The binder covers a surface of the DUF4426 domain-containing protein from Thiocapsa where a helical segment lies beside several strands and their connecting loops. The binder is an antibody Fv with a heavy and a light chain. All structures and effects reported here come from a structural model and, though plausible, have not been tested by experiment.

Target sequence: MFIQRTLGIVIAAGLLAAQSAWAEGPVTAGDYSIYANAMTAETLNPEIANLYRIQRSKLNGVLTVSVVKPHPDGTRENVPAQVEATARTGDGPAGMIPMREIRVGEGVSYVGQFPIADLQIVDFEIQVTPPGGEPAAIELQQQFFTD

Starting Fv: VH: EVQLVESGGGLVQPGGSLRLSCAASGFTISKYLMNWVRQAPGKGLEWVGEIGPERQDGTTHYAESVKGRFTISRDDSKNSLYLQMNSLKTEDTAVYYCARLGPGLTFPGVGSAGSDPWGQGTTVTVSS VL: DIVMTQTPLSLSVTPGQPASISCKSSQSLLALNGFSSLNWVLQKPGQSPQRLIYEVSNRDSGVPDRFSGSGSGTDFTLKISRVEAEDVGVYYCMQALLLATFGQGTKLEIK

Predicted starting complex, target first:
Amino acid sequence: MFIQRTLGIVIAAGLLAAQSAWAEGPVTAGDYSIYANAMTAETLNPEIANLYRIQRSKLNGVLTVSVVKPHPDGTRENVPAQVEATARTGDGPAGMIPMREIRVGEGVSYVGQFPIADLQIVDFEIQVTPPGGEPAAIELQQQFFTD
Amino acid sequence: EVQLVESGGGLVQPGGSLRLSCAASGFTISKYLMNWVRQAPGKGLEWVGEIGPERQDGTTHYAESVKGRFTISRDDSKNSLYLQMNSLKTEDTAVYYCARLGPGLTFPGVGSAGSDPWGQGTTVTVSS
Amino acid sequence: DIVMTQTPLSLSVTPGQPASISCKSSQSLLALNGFSSLNWVLQKPGQSPQRLIYEVSNRDSGVPDRFSGSGSGTDFTLKISRVEAEDVGVYYCMQALLLATFGQGTKLEIK
């Protein structure tokens, strides 16, 4: 007799997604898809950088985090979440990246800025808690090329 | 299913006016940035203008070639997009499409995976 | 405005052979979400345009896996691994990061 053991396994699935995340694509957390991306601020389109008050510089890195809820009508919604991020270079200490909410229409995303150098490899640890959802951990490694 | 249908094309003399319509079904047009794109006979695609979603106050932008002559508007009660074309020139002769060209400036990489639809087009001929 | 430049402007391809189309933008197409806002649109003969690939490399539903997109920043490529007769038409790259602009188009014909 199938009773409830399958449902118990499904309930625990959120913890597995948190431990396996590398940000090559979205991390699934319940009904949400979580996108984390890092880039050199100088490579942003100038008008986009200005719109969101990001200083374009070869010495400035940008981390963005978006929490997306799909809707049955095929639309997608960027929802608020708790986002905490740290960065570490090599064997150095981890540093907190202050993440700020940016609003565009009804959607939100999170942006943080941090210092970078050419050829630097940065390891990010990102904790995301969607609304009413399970926390997710995302690990992202990015090498920056500024020259 | 998501669909766009243009109408209102026809033959008009230089200096004349036409109003094109685009009826949307399967989605709420006021939630999306909507575009007009045209294609002159034997030529490529040319962006004409855009109207932003209601949450961005429906701000409009136009190609330099039509600025001051063309006006984009939207009627949310009819789920429809319009292109008012005034002071028409022979170089405005084209098939006119309405289209949802993407999620816009703001957010994350996967737009609606189902489609960003184009209409079937309506033909405008400006000739003496 | 962002200028989109396609090469070649026409291709004549034997069925089963590969095809490659280059698109270059005058400005970076990188958005804050970390993706480049580069789409590929196909206009088959007698039809309206239809999106083929969005955000560089994502195929729309029903697009065969012989189509692939790649690139970043200002340089982008559409590849067809094995061209079929149904692939004829004009391929446009386009961006809608800012006010939308299109490449000149690449006409694909079967030899």
């Amino acid at each position: 007799m199938f009773i409830q053991r399958t449902l118990g396994i499904v309930i625990a699935a959120g913890l597995l997604a948190a431990q396996s995340a590398w940000a090559e694509g979205p991390v699934t957390a319940g009904d949400y898809s979580i996108y984390a991306n890092a880039m050199t601020a100088e490579t942003l389109n100038p008008e986009i950088a200005n719109l969101y008050r990001i200083q374009r510089s070869k010495l400035n890195g940008v981390l963005t985090v978006s929490v997306v809820k799909p809707h049955p009508d095929g639309t997608r919604e960027n929802v608020p979440a708790q986002v905490e991020a740290t960065a570490r270079t090599g064997d150095g200490p981890a540093g907190m990246i202050p993440m700020r909410e940016i609003r565009v229409g009804e959607g939100v995303s999170y942006v943080g800025q941090f210092p970078i150098a050419d050829l630097q490899i940065v390891d990010f640890e990102i904790q995301v808690t969607p609304p009413g959802g399970e926390p997710a951990a995302i690990e992202l490694q990015q090498q920056f090329f500024t020259d | 299913e998501v669909q766009l249908v243009e109408s209102g094309g026809g033959l008009v003399q230089p200096g004349g006016s036409l109003r094109l319509s685009c009826a949307a079904s399967g989605f709420t047009i006021s939630k999306y940035l909507m575009n007009w794109v045209r294609q002159a006979p034997g030529k490529g695609l040319e962006w004409v203008g855009e109207i932003g979603p209601e949450r961005q106050d429906g701000t409009t932008h136009y190609a330099e070639s039509v600025k001051g002559r063309f006006t984009i508007s939207r009627d949310d009660s009819k789920n429809s997009l319009y292109l008012q074309m005034n002071s028409l020139k022979t170089e405005d002769t084209a098939v006119y499409y309405c289209a949802r060209l993407g999620p816009g400036l703001t957010f994350p990489g996967v737009g609606s995976a189902g489609s960003d639809p184009w209409g079937q087009g309506t033909t405008v001929t400006v000739s003496s | 405005d962002i200028v989109m430049t396609q090469t070649p402007l026409s291709l004549s391809v034997t069925p089963g052979q590969p095809a490659s189309i280059s698109c270059k933008s005058s400005q970076s197409l990188l958005a804050l979400n970390g993706f480049s806002s580069l789409n590929w649109v196909l206009q088959k003969p007698g039809q309206s345009p239809q999106r083929l690939i969005y955000e560089v490399s994502n195929r729309d539903s029903g697009v065969p896996d012989r189509f692939s997109g790649s690139g970043s920043g200002t340089d982008f490529t559409l590849k067809i691994s094995r061209v079929e007769a149904e692939d004829v038409g004009v391929y446009y790259c386009m961006q809608a990061l800012l006010l939308a602009t299109f490449g000149q188009g690449t006409k694909l014909e079967i030899k």

Numbering is sequential along each chain. Binder residues are marked heavy or light, and all others belong to the target. At the start, CDR-L1 and CDR-L3 meet the region from Thr43 to Ile54, with CDR-L1 also reaching the strands at Tyr35, Asn37, Met39 and Thr64. The heavy chain contacts Thr75, Arg76, Val104 and Glu106. Each design is made from and compared with the parent, the best design up to that point.

The first design carries heavy S112L/light L32S. Heavy Ser112 only grazes Gly74, while light Leu32 sits among Leu44, Ile48, Tyr52, Ile54 and Thr64 and hydrogen-bonds to Thr64 through its backbone. The pair is predicted to diminish binding greatly and is dropped. The Fv can no longer be placed reliably on the target. A small, polar serine probably cannot fill the hydrophobic site that leucine occupies, although the heavy mutation may contribute.

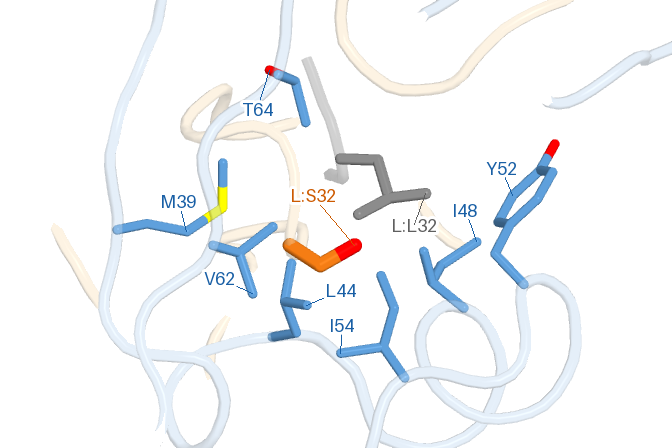
Light L32S is laid onto the parent's pose near Leu44, Ile48, Tyr52 and Ile54, with the old side chain gray, the new one orange and target residues blue. Each close-up shows one of several predicted models, with close polar atoms joined by dashes; the text goes by what most predictions agree on, which may be fewer bonds.

In heavy F107N/light S28G, the CDR-H3 phenylalanine being replaced rests on Val104, and the CDR-L1 serine hydrogen-bonds to the Thr43 backbone and, through its own backbone, to Asn45. This design is predicted to bind more weakly, so the parent stays. No dependable pose emerges, but the loss of an aromatic surface and an anchoring hydroxyl is a plausible cause.

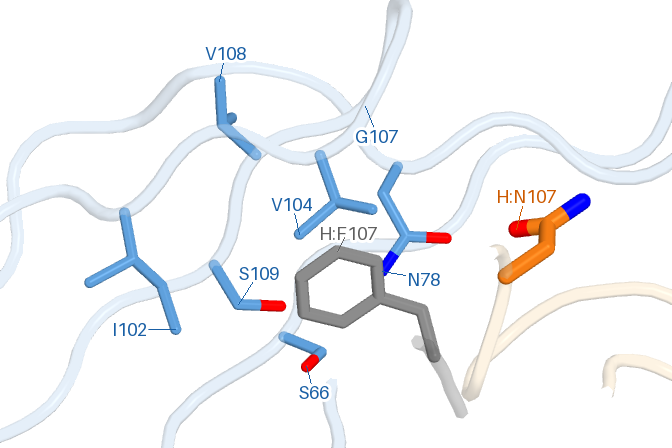
Heavy F107N is overlaid on the parent's pose beside Ser66, Asn78, Ile102 and Val104.

Light L32G/G34A alters the leucine that contacts Leu44, Ile48 and Tyr52, along with a nearby glycine that brushes Asn37, Met39 and Thr64. Much weaker binding is predicted, and the mutations are discarded. The pose is too uncertain to assign new contacts. Glycine, like serine, presumably leaves the hydrophobic site empty, though the added methyl group at light position 34 is not tested separately.

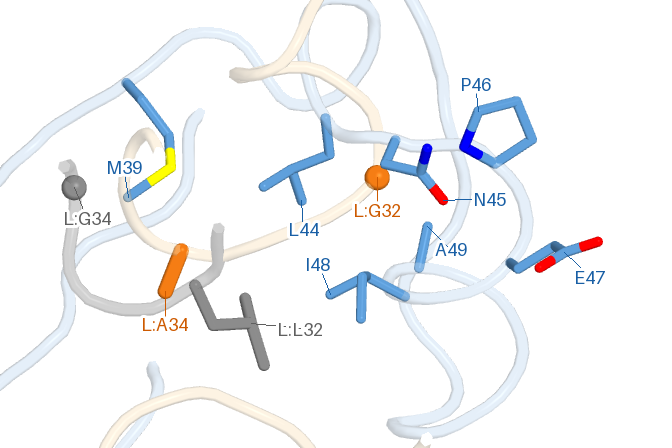
Light L32G/G34A is placed on the parent's pose with Met39, Leu44, Asn45 and Ile48.

Heavy Y32L/G109A changes a CDR-H1 tyrosine that lies against Thr75 and a CDR-H3 glycine with no lasting target contact. The mutations are predicted to boost binding, and this design becomes the parent. The Fv shifts, bringing heavy Leu32 against Glu106, while heavy Ala109 stays free of the target. Light Leu30 loses Leu44, and light Asn33 loses its backbone hydrogen bond to Asn37. The gain may reflect better seating of the heavy chain or a stiffer CDR-H3.

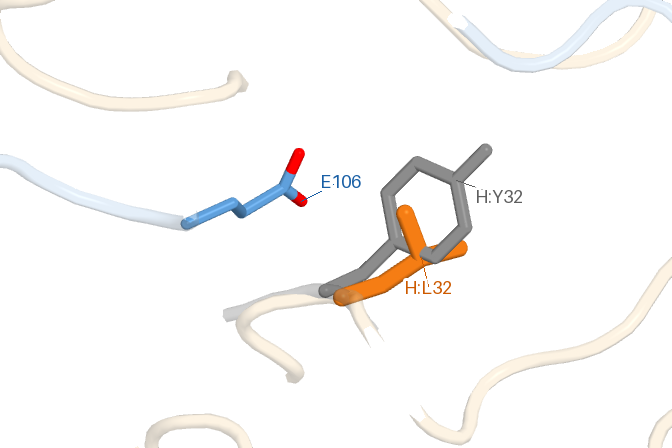
Heavy Y32L appears beside Glu106, with the earlier binder laid onto the new pose.

The next design combines heavy L32K/L33H with light L98K. Heavy Leu32 contacts Glu106, heavy Leu33 bonds to it through the backbone, and light Leu98 in CDR-L3 leans on Glu47 and Ile48. The combination is predicted to bind far more weakly and is not kept. In a shifted pose, light Lys98 forms a salt bridge with Glu47 but leaves Ile48, and both heavy positions disengage. The light chain regains the lost Leu44 and Asn37 contacts, yet these and the new charge pair apparently cannot offset the losses.

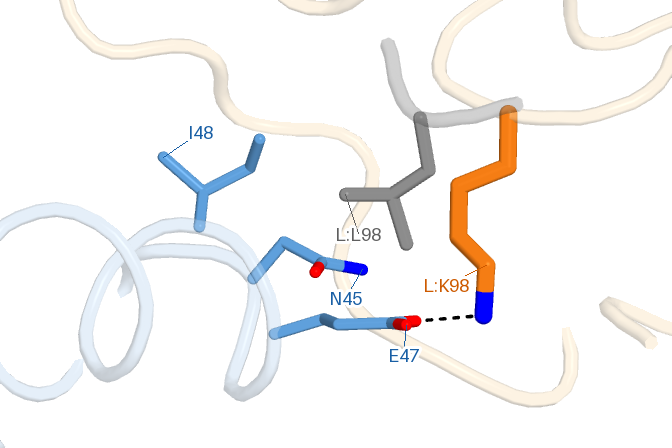
Light L98K is shown with Asn45, Glu47 and Ile48.

Heavy G58D/T106V/light L30V spans three loops. Heavy Gly58 in CDR-H2 has no regular partner, heavy Thr106 in CDR-H3 meets Val104, and light Leu30 in CDR-L1 lies on Met39 and Thr43. Tighter binding is predicted, and all three mutations pass into the parent. Light Val30 fits against Thr43 and Leu44 and pairs backbone to backbone with Asn45, while light Asn33 recovers its bond to Asn37. Heavy Val106 skims the strands around Val104, and heavy Asp58 remains unengaged. The shorter valine may let CDR-L1 settle closer, although its share of the gain is not isolated.

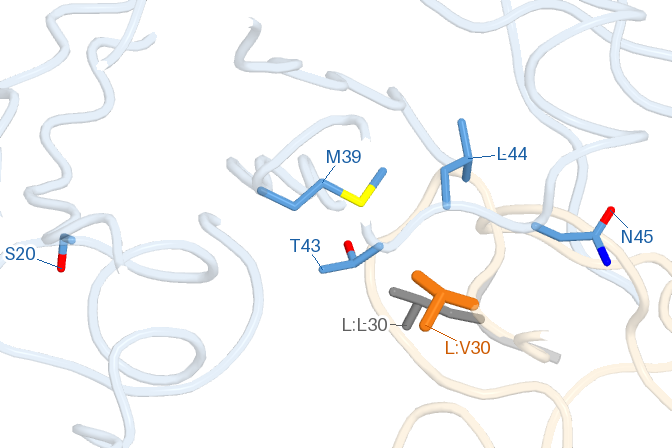
Light L30V is drawn among Met39, Thr43, Leu44 and Asn45.

Heavy P108R/S112A/light Q27H replaces a proline resting on Val68 and Arg76, a serine at the edge of Arg76, and a glutamine hydrogen-bonded to Asn45. The set is predicted to diminish binding, leaving the parent in place. Heavy Arg108 only brushes Tyr35, heavy Ala112 loses contact, and light His27 and light Val30 lack the parent's bonds to Asn45. New heavy-chain contacts at Gly105 and Glu106 seem insufficient to compensate, and an arginine may be poorly suited to the neighborhood of the positive Arg76.

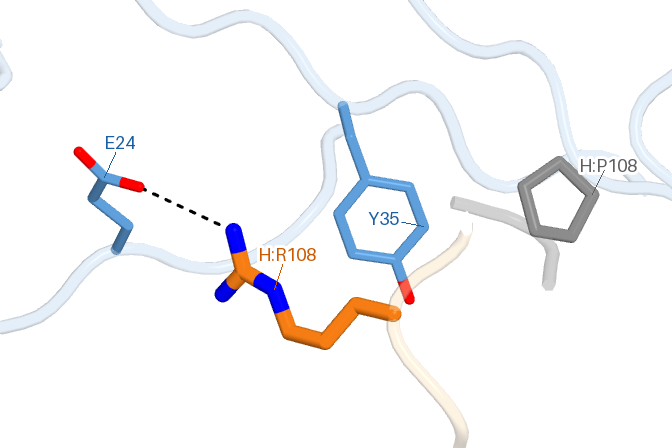
Heavy P108R is shown near Glu24 and Tyr35, with the parent laid onto the new pose.

With heavy E54K/light N33Y, the residues exchanged are a CDR-H2 glutamate in marginal contact with Glu106 and the asparagine whose backbone bonds to Asn37. The design is predicted to bind much more weakly and is set aside. Heavy Lys54 finds no stable partner, whereas light Tyr33 lies across Thr64, Ser66 and Ser109 and hydrogen-bonds to Ser109. These added contacts do not explain the result, though loss of the Asn37 bond may matter.

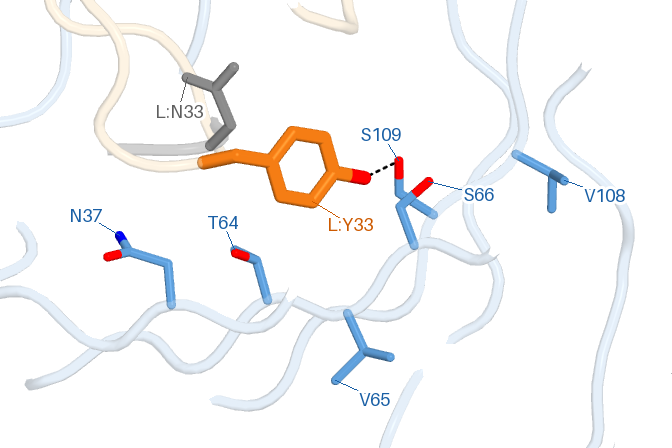
Light N33Y is displayed with Asn37, Thr64, Ser66 and Ser109.

Another design carries heavy E54R/S112Y/light S28H. Heavy Glu54 and heavy Ser112 lightly touch Glu106 and Arg76, respectively, and light Ser28 bonds to Thr43 and Asn45. These mutations are predicted to diminish binding sharply, and none is retained. The pose moves, neither new heavy residue engages, and light His28 keeps only the backbone bond to Asn45. Heavy Arg55 also loses its bond to the Glu106 backbone, and heavy Phe107 leaves Tyr35. Histidine probably cannot reproduce the short reach of the serine hydroxyl to Thr43.

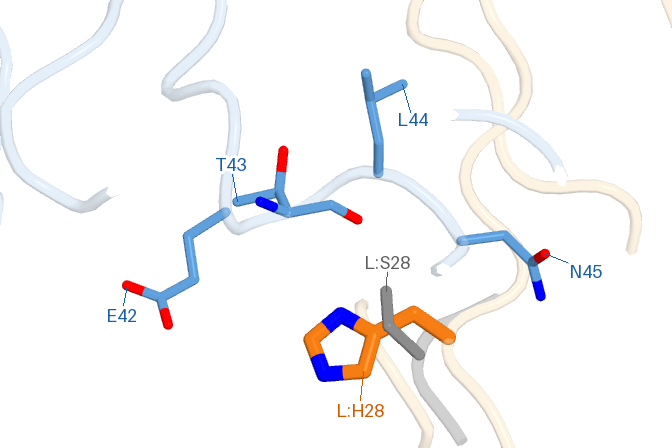
Light S28H appears alongside Glu42, Thr43, Leu44 and Asn45.

Heavy E54F/A113K changes two peripheral residues, the glutamate near Glu106 and a CDR-H3 alanine that grazes Arg76. This design is predicted to bind more tightly and takes over as the parent. Heavy Phe54 makes no persistent contact, and heavy Lys113 still only grazes Arg76, so the benefit appears indirect. Heavy Lys31 gains a salt bridge with Glu106, and light Phe35 meets Trp22. Heavy Arg55 gives up Glu106 but also moves away from Arg103, which may relieve repulsion between their positive charges.

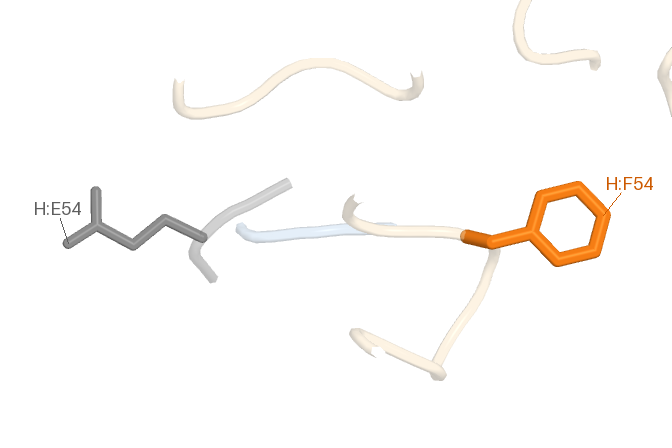
Heavy E54F is shown with the earlier binder laid onto the new pose and no target residue near enough to draw.

In heavy V110L/light G34H, the original valine just reaches Arg76, and the glycine sits lightly against Ser20, Asn37 and Met39. Binding is predicted to be greatly diminished, so the parent is unchanged. Heavy Leu110 remains marginal, light His34 presses on Asn37, the pose shifts, and the Glu106 salt bridge breaks. A bulky side chain in place of glycine may push the Fv out of position.

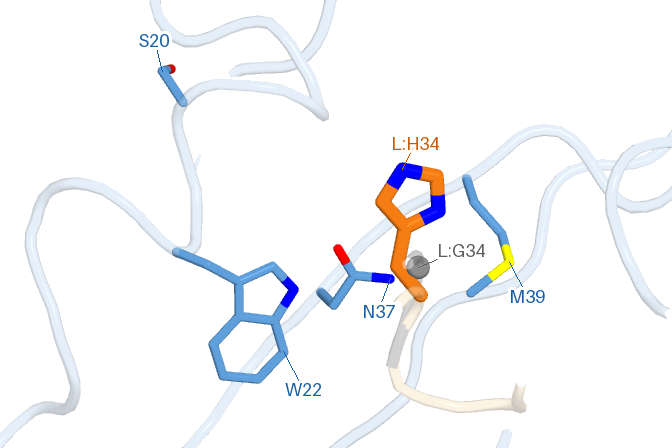
Light G34H is drawn with Ser20, Trp22, Asn37 and Met39.

Heavy V110T/light V30F/F35Y revisits the valine near Arg76 and also changes light Val30, which contacts Thr43, Leu44 and the Asn45 backbone, and light Phe35, which rests on Trp22. The resulting Fv is predicted to bind far more weakly and is dropped. None of the new residues holds a contact in the altered pose, and the heavy chain loses packing at Glu106 and Ser66. Phenylalanine may be too large for the space at light position 30.

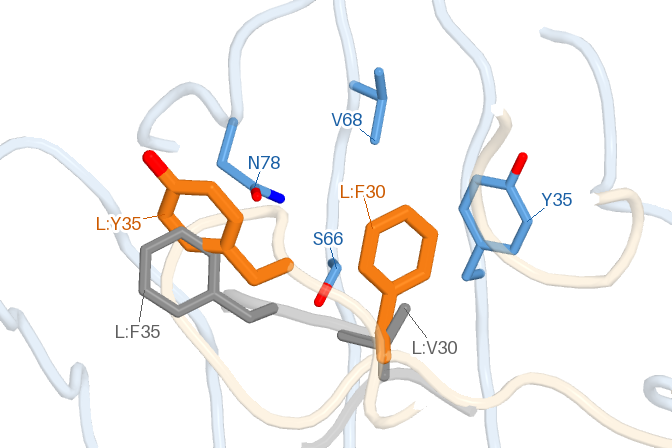
Light V30F/F35Y is shown with Tyr35, Ser66, Val68 and Asn78 of the target, the parent being laid onto the new pose.

Heavy F27K/F107L/light A31M removes two aromatic rings. Heavy Phe27 has no consistent target contact, heavy Phe107 lies on Tyr35 and Ser66, and light Ala31 skims Met39 and Leu44. The prediction is much weaker binding, and the parent stands. Heavy Lys27 grazes Thr75, heavy Leu107 only brushes Asn78 and Gly107, and light Met31 gains nothing. Glu106 trades heavy Lys31 for other partners, including heavy Arg100. Leucine likely covers the strands less well than a flat ring, and heavy Phe27 may also support its own loop.

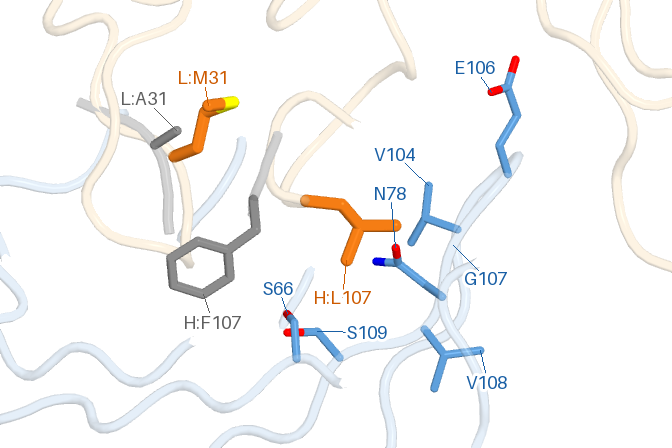
Heavy F107L/light A31M is pictured with Ser66, Asn78, Val104 and Gly107.

Heavy F107A/V110L alters the same ring over Tyr35 and Ser66, together with the valine bordering Arg76. The two mutations are predicted to diminish binding and are not carried forward. Heavy Leu110 now packs against Arg76, but heavy Ala107 scarcely reaches Tyr35 and Val68. Glu106 loses its salt bridge to heavy Lys31 and its contact with heavy Pro53. The result again suggests that the strand surface favors a broad side chain.

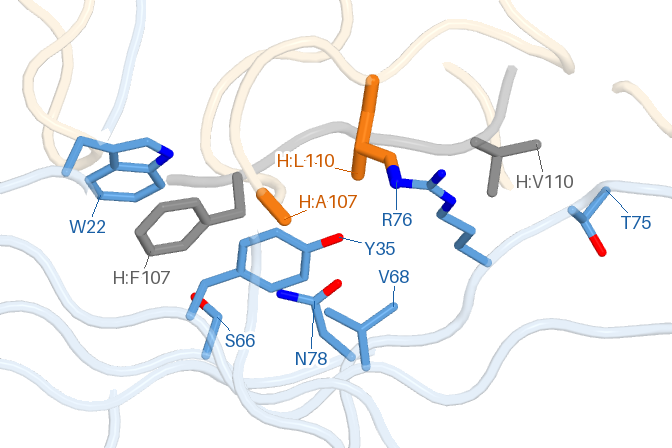
Heavy F107A/V110L is seen among Tyr35, Ser66, Val68 and Arg76.

Light V30W/F35V enlarges the residue beside Thr43, Leu44 and Asn45 and shrinks the one on Trp22. Predicted to bind much more weakly, this design is discarded. Light Trp30 retains Thr43 but loses Leu44 and the Asn45 backbone bond, light Val35 falls out of contact, and heavy Pro53 leaves Glu106. The indole may hold CDR-L1 away from the target, while valine seems too short to reach Trp22.

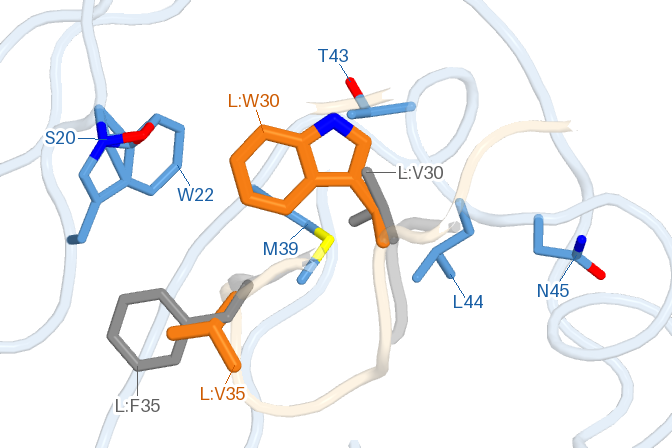
Light V30W/F35V is displayed near Trp22, Thr43, Leu44 and Asn45.

Heavy T28Y/light V30H replaces a CDR-H1 threonine hydrogen-bonded to Asp73 and the valine lying along Thr43 to Asn45. The pair is predicted to diminish binding strongly, and the parent is retained. Heavy Tyr28 merely grazes Asp73. Light His30 contacts Phe2 and Thr43 and keeps the Asn45 bond, but loses Leu44. The shifted Fv gains contacts at Leu51 while giving up packing at Glu106, Ser66 and Trp22. All three ring side chains tried at light position 30 lose Leu44, which points to a poor fit, although each comes with other mutations.

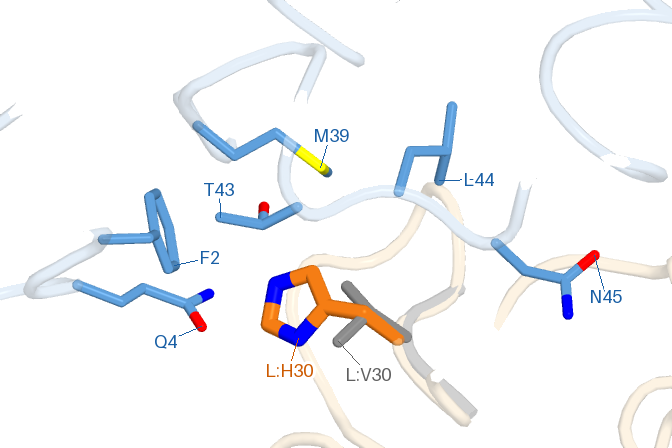
Light V30H is drawn with Phe2, Thr43, Leu44 and Asn45.

In heavy G26K/P53L, the CDR-H1 glycine lies at the fringe of Asp73, and the CDR-H2 proline rests on Gly105 and Glu106. Weaker binding is predicted, and neither mutation is kept. Both new residues lack steady contacts, although heavy Phe54 now reaches Leu51. The rigid proline may hold its loop against the target, and the glycine may also matter for loop shape.

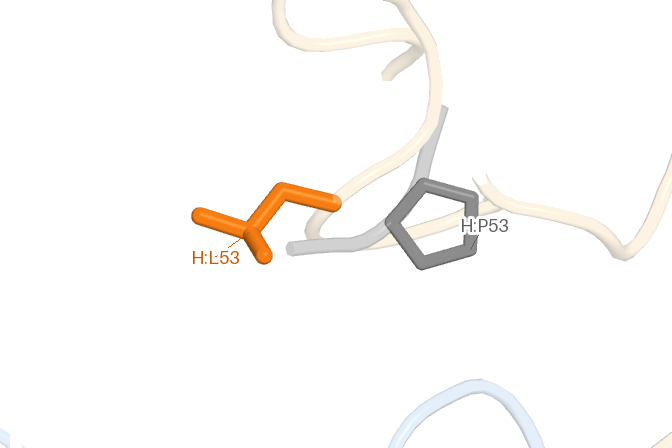
Heavy P53L is shown with the parent laid onto the new pose and no target residue within drawing range.

The best design overall carries heavy Y32L/E54F/G58D/T106V/G109A/A113K and light L30V. It is predicted to bind far more tightly than the starting Fv, and its interface is modelled with confidence.

Final Fv: VH: EVQLVESGGGLVQPGGSLRLSCAASGFTISKLLMNWVRQAPGKGLEWVGEIGPFRQDDTTHYAESVKGRFTISRDDSKNSLYLQMNSLKTEDTAVYYCARLGPGLVFPAVGSKGSDPWGQGTTVTVSS VL: DIVMTQTPLSLSVTPGQPASISCKSSQSLVALNGFSSLNWVLQKPGQSPQRLIYEVSNRDSGVPDRFSGSGSGTDFTLKISRVEAEDVGVYYCMQALLLATFGQGTKLEIK

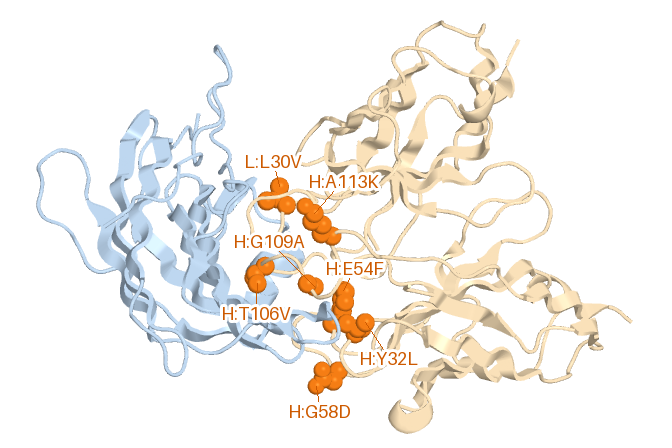
The whole final complex has the target in pale blue, the binder in pale orange and the side chains that differ from the start as orange spheres.

The predictions favor a binder that fits CDR-L1 closely against the helical segment. Light position 32 suits a leucine that fills the hydrophobic site at Leu44, Ile48 and Tyr52. Light position 30 suits a compact aliphatic residue that leaves its backbone free to pair with Asn45. Light Gln27 and light Ser28 supply hydrogen bonds around Thr43 and Asn45, light Leu97 and light Leu98 cover Ile48, and light Phe35 offers a ring to Trp22. On the other side, the preferred arrangement places aromatic heavy Phe107 over Tyr35 and Ser66, heavy Val106 on Val104 and heavy Pro108 on Arg76. Heavy Thr28 bonds to Asp73, while heavy Pro53 and the positive heavy Lys31 engage Glu106.

The predictions disfavor serine or glycine at light position 32, bulky rings at light positions 28, 30, 33 and 34, smaller replacements for heavy Phe107, and removal of the contacting prolines. They also suggest that a new salt bridge or hydrogen bond is a poor trade for established contacts. Because every design changes several residues, these preferences are inferences, best supported where different mutations agree, at light positions 30 and 32 and heavy position 107.